Q: The target is a DUF6916 domain-containing protein from Pseudomonadota: MELLTLEHFAAHVNETYSAQLNDNEVPFVLVEARALSTRPQQGERAAFSLLFRNGSSFLFPQQIYMMRHDSIGEVGIFLVPVAREREGFLYQAIFN

The starting binder is a nanobody, numbered sequentially along its chain: QVQLQQSGGGLVQAGGSLRLSCAASGRTSSIVYTGWFRQAPGKEREFVGGINFLRDTITYADSVRGRFTISRDDAKATVYLQMNSLKPEDTAVYYCATAVLLSGGGLRVYEVIWGQGTQVTVSS

Co-folded model of the target and the binder:
Amino acid sequence: MELLTLEHFAAHVNETYSAQLNDNEVPFVLVEARALSTRPQQGERAAFSLLFRNGSSFLFPQQIYMMRHDSIGEVGIFLVPVAREREGFLYQAIFN
Amino acid sequence: QVQLQQSGGGLVQAGGSLRLSCAASGRTSSIVYTGWFRQAPGKEREFVGGINFLRDTITYADSVRGRFTISRDDAKATVYLQMNSLKPEDTAVYYCATAVLLSGGGLRVYEVIWGQGTQVTVSS
């Protein structure tokens, strides 16, 4: 499996990534893809963060979600809820 | 660095039971979450259940709730999936995955590590 990089996501801000839960697809809209470091350490990818929005009043727990999008195929992403919005919640993934 | 070794699995008749193991080695104190996933032939990998070590909570997919149980043995850094009342539709390759905290300062970075997979086949 190739390492995911910021470039896999940067052109797809405001696009919907889907997570398969039970028999449903749960939409997570990518609202931000941001570099956290411009000088990666030896043997490490540059760190970046992703911010996803889901509008449900249900708080999705902190866990690994199998996320799907044409840009990445299928990948397990650990999401952490980080903020409540007027409708729904924001979830963060940080890659190093 | 964390590495995962899966064990258990195999062939069992419907109604039977199996226990899968996901043993972690390396920097196991940095593991914050372990999840179980499965992939049946021709289908996408789906969530089965998981345990959050920081909140000490366990979540199950609807299709397995009441039949599957997640437990842990901290001394062995191992998470188990006990599968009871197995059905042919439970046939799949089962994977464990961990989220590992890679803390080097104030920034919380998580890496997802996958086990190698274990075949479970439930005959009717």

Where do they meet?

A: Mainly on the target's strands, around the hydrophobic I64, M66, F78 and I94, with polar Q62, Q63, R68 and N96 nearby. The nanobody uses both CDR loops and framework. All structures and binding changes here are computed, not measured.

Q: What happens when the binder takes Y33→H, T98→R and V109→E together?

A: Predicted affinity falls sharply, and no reliable pose emerges. Y33 in CDR1 originally rests on the target's Q63, I64 and F78. In CDR3, T98 grazes I64, and V109 lies against I94, F95 and N96. Polar or charged groups probably suit these greasy surfaces poorly, but no single swap can be blamed.

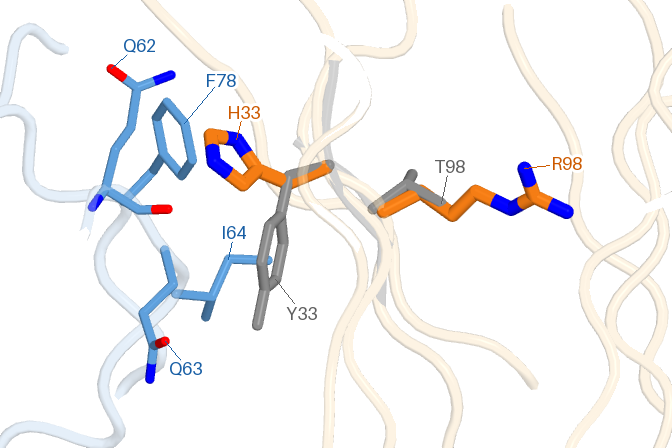
Y33→H and T98→R overlaid on the earlier pose by target Q62, Q63, I64 and F78, with old side chains gray, new ones orange and target residues blue. Dashes in these pictures mark polar contacts in a single prediction; only those that persist from model to model count as bonds in the text.

Q: And N52→S in CDR2?

A: It scores below the starting design. N52 hydrogen-bonds to the backbone of target Q62, which the shorter serine seems unable to reach. Binder Y110 gains contact with V80, but R45 loses its backbone hydrogen bond to R68, and V109 leaves F95.

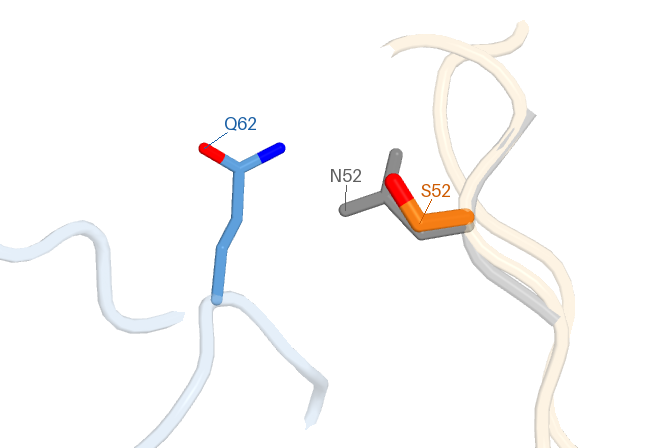
N52→S beside target Q62.

Q: What about L54→R in CDR2, with S103→R and G104→P in CDR3?

A: Predicted affinity rises, making this the best design so far. Position 54 gives up a faint contact with target Q62, R103 newly brushes T38, A47 and N96, and P104 has no steady partner. Proline may stiffen the loop, though this variant cannot apportion the credit.

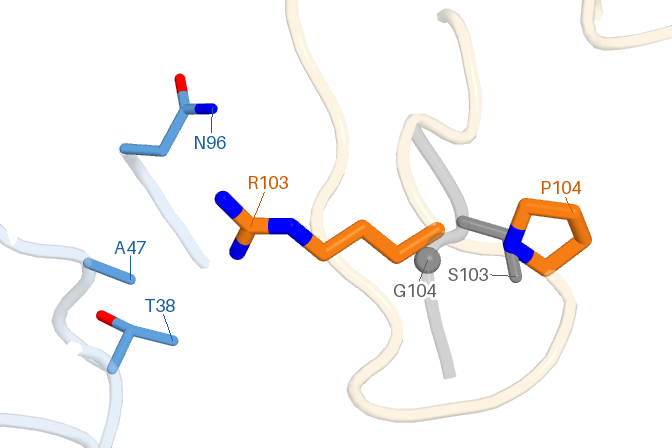
S103→R and G104→P with target T38, A47 and N96.

Q: On that design, what does E111→T in CDR3 do?

A: It is predicted to stabilize the complex and is kept. Neither residue holds a steady target contact, so contacts offer no explanation. Shedding negative charge near an acidic target might help.

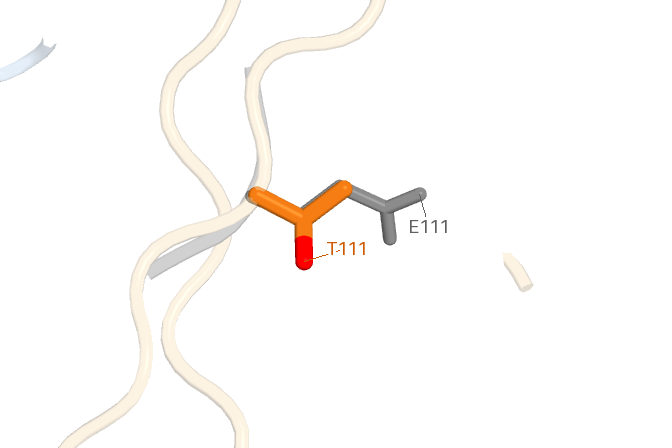
E111→T, with no target residue close enough to draw.

Q: Suppose P104→G restores the glycine.

A: That is inferior by the score, so proline stays. Its light touch on target N96, seen in the best design so far, disappears, while binder L102 settles against N96. This reversal isolates proline's contribution, plausibly a restraint on the loop.

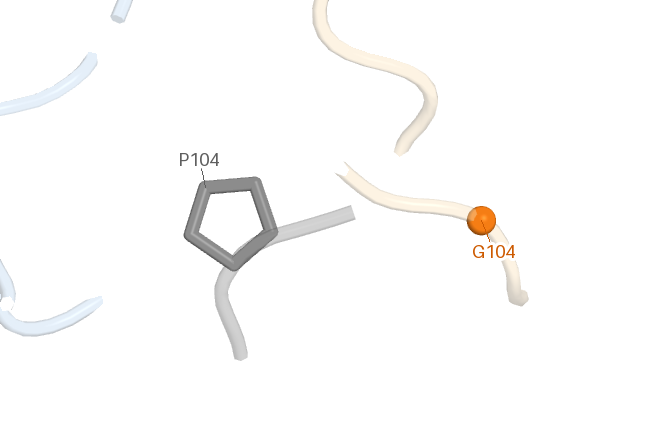
P104→G, with the old binder overlaid on the new pose and no target residue in range.

Q: How does V112→Y in CDR3 fare?

A: It scores far below the best design so far. Valine sits against target I64, and with tyrosine the model cannot place the binder with confidence. The ring may be too large for the space.

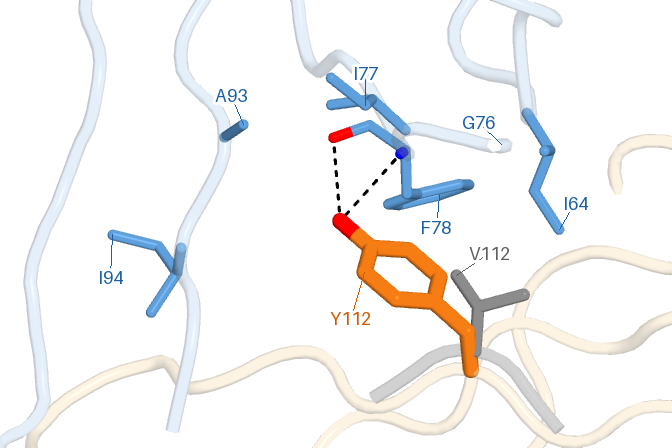
V112→Y among target I64, G76, F78 and I94.

Q: And V112→F?

A: Predicted affinity again falls steeply, with the pose uncertain. Phenylalanine lacks tyrosine's hydroxyl, so bulk beside target I64 is the likelier problem for both. Valine remains.

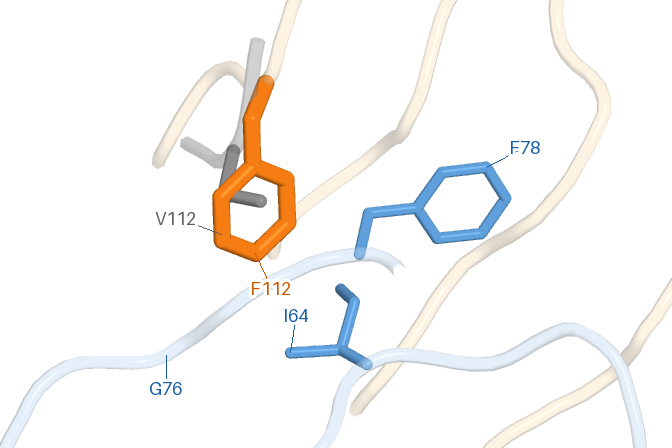
V112→F near target I64, G76 and F78.

Q: What comes of R108→Y, also in CDR3?

A: The swap is predicted to destabilize the complex. Arginine and tyrosine both just skim target I94, so contacts don't account for it. Losing the positive charge may matter.

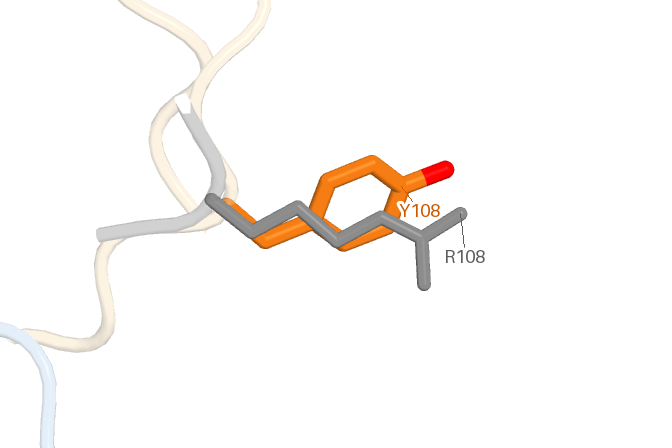
R108→Y, with no target residue near enough to show.

Q: What if R108→Y comes with A99→D and L107→I in the same loop?

A: The combination is far inferior by the score and has no dependable pose. Beforehand, A99 nestles against target I64 and F78, L107 meets L36, and R108 skims I94. Burying aspartate is a plausible cost, but it is not isolated, and R108→Y already lowers predicted affinity alone.

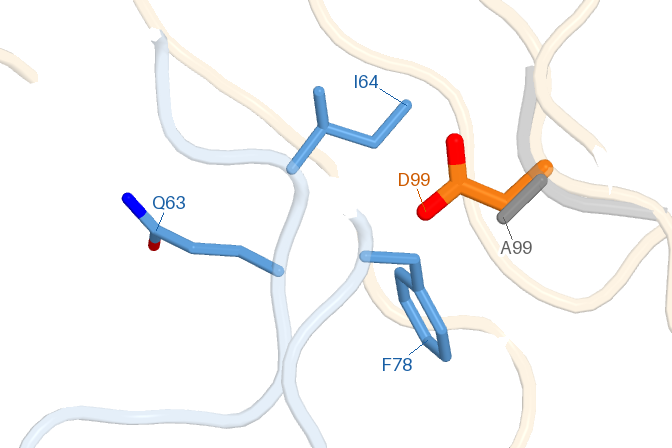
A99→D overlaid on the earlier pose, with target Q63, I64 and F78.

Q: What does P104→Y bring?

A: Predicted affinity falls. Where proline only grazes target N96, tyrosine leans on Q41 and hydrogen-bonds to the target's E44. However, binder Y110 loses its backbone-to-backbone hydrogen bond with I94. As with glycine, loop shape may suffer, here outweighing the new contacts.

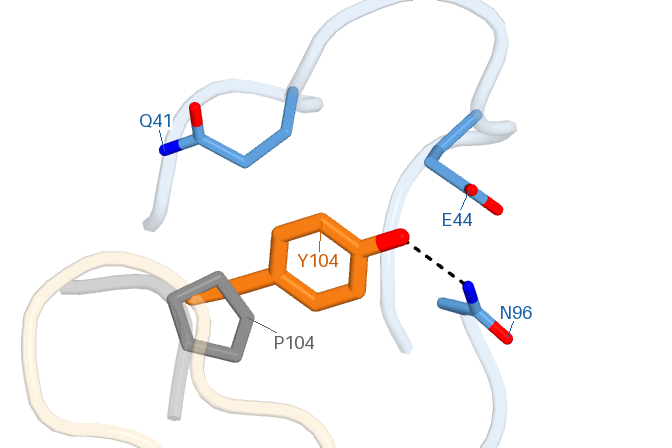
P104→Y with target Q41, E44 and N96.

Q: And A97→R, at the base of CDR3?

A: It scores far below the best design so far, and the binder's placement becomes doubtful. Alanine lies at the fringe of target I64, where a long, charged side chain probably has no room.

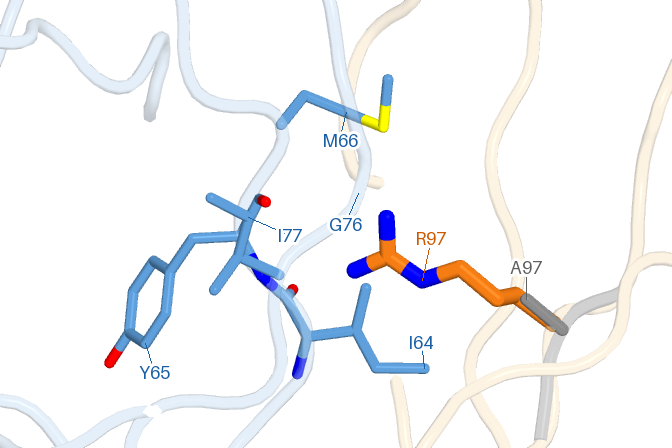
A97→R overlaid on the earlier pose, near target I64, Y65 and M66.

Q: How about Y33→F?

A: Predicted affinity is essentially unchanged, and tyrosine stays. Both rings cover target Q63, I64 and F78, suggesting that the hydroxyl adds little.

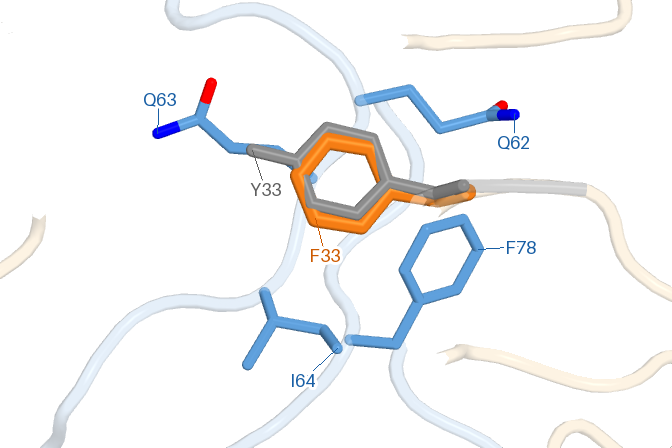
Y33→F with target Q62, Q63, I64 and F78.

Q: What follows from R55→G in CDR2?

A: This variant is superior by the score and becomes the best design so far. Neither residue steadily touches the target, leaving the gain unexplained by contacts. Glycine might let the loop turn more easily.

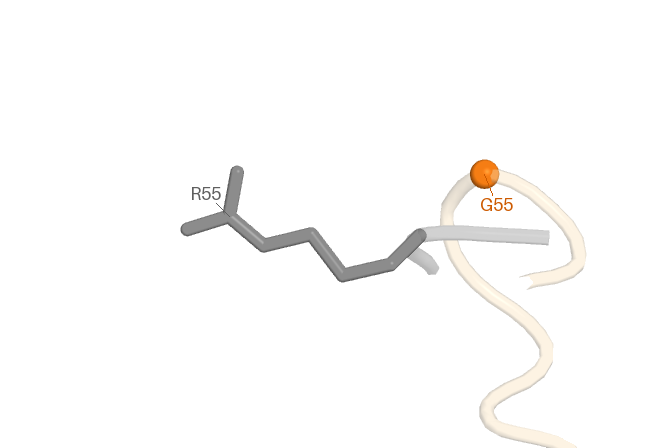
R55→G, with no target residue within drawing range.

Q: Next, Y110→F, T111→P and V112→A together?

A: They are predicted to destabilize the complex greatly, leaving no trustworthy pose. Before the swaps, Y110 rests on target F78 and pairs its backbone with I94, T111 brushes N96, and V112 meets I64. Proline could distort that pairing and alanine could leave a gap, but their effects cannot be separated.

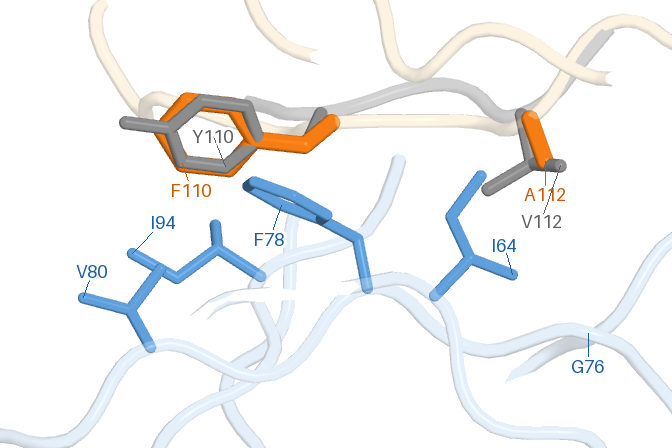
Y110→F and V112→A overlaid on the earlier pose, with target I64, F78, V80 and I94.

Q: What about V32→Y in CDR1?

A: It scores below the best design so far. Tyrosine keeps valine's contact with target F78, but binder N52 loses its hydrogen bonds to Q62. The larger ring may nudge neighbouring CDR2 out of position.

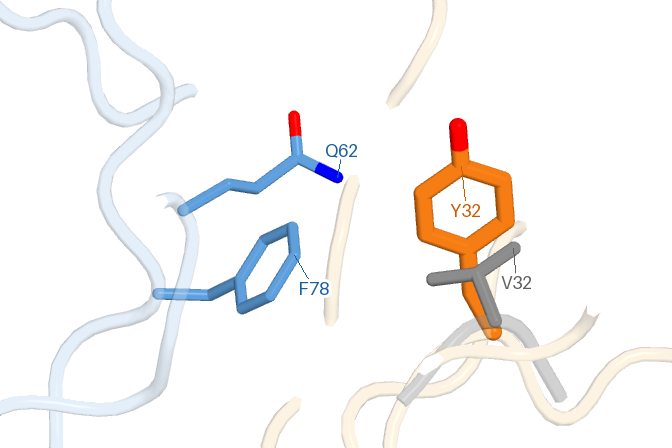
V32→Y beside target Q62 and F78.

Q: And Y33→D?

A: Predicted affinity falls a long way. Aspartate still touches target F78 but abandons Q63 and I64. Binder N52 also loses its hydrogen bonds to Q62, although R45 gains a backbone hydrogen bond to E74. A small, charged group apparently cannot replace a ring on this largely hydrophobic patch.

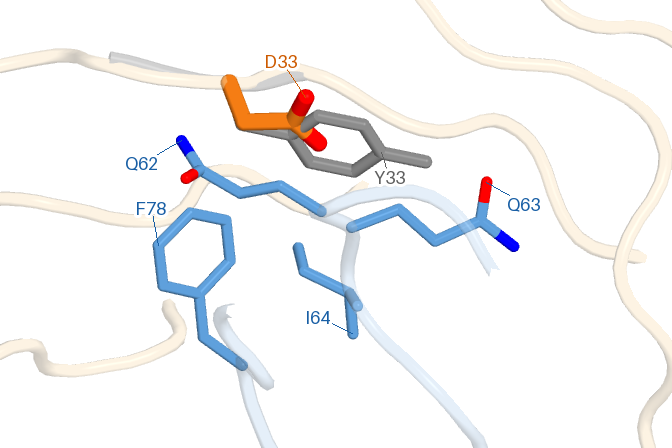
Y33→D with target Q62, Q63, I64 and F78.

Q: What happens with Y33→L, N52→L and Y110→L?

A: The variant is far inferior by the score, and its pose is unresolved. It removes the ring over target Q63, I64 and F78, the amide that hydrogen-bonds to Q62, and Y110's ring on F78. Hydrophobicity alone seems insufficient, though each swap's share is unknown.

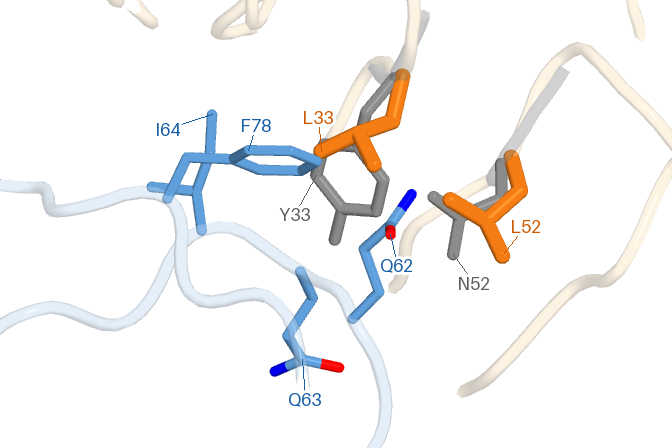
Y33→L and N52→L overlaid on the earlier pose, by target Q62, Q63, I64 and F78.

Q: Which design is best overall?

A: The one carrying L54→R, R55→G, S103→R, G104→P and E111→T. It scores far above the start, with a confidently predicted interface: QVQLQQSGGGLVQAGGSLRLSCAASGRTSSIVYTGWFRQAPGKEREFVGGINFRGDTITYADSVRGRFTISRDDAKATVYLQMNSLKPEDTAVYYCATAVLLRPGGLRVYTVIWGQGTQVTVSS

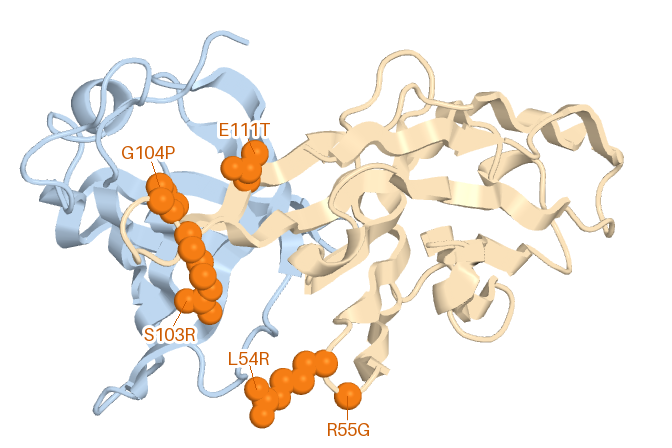
The final complex, with the target pale blue, the binder pale orange and side chains differing from the start as orange spheres.

Q: What does this target want from a binder?

A: The predictions favor close-fitting cover for target I64 and F78: an aromatic ring at binder position 33, compact V32 and V112, and small A97 and A99. They favor asparagine at 52 to hydrogen-bond with Q62, and a CDR3 that lays V109 along target I94, F95 and N96 while Y110 pairs its backbone with I94.

The framework contributes modelled contacts that no swap tests. Binder F37, R45 and W114 cover target M66, F47 meets L21 and Q63, D62 hydrogen-bonds with N22, and the binder's E44 forms a salt bridge with R68.

The predicted gains come from loop positions with little direct contact, including proline at 104, threonine at 111 and glycine at 55. The predictions disfavor bulky rings at 32 and 112, aspartate at 33, arginine at 97, tyrosine in place of R108, and new contacts that come at the cost of the hydrogen bonds to target Q62 or I94.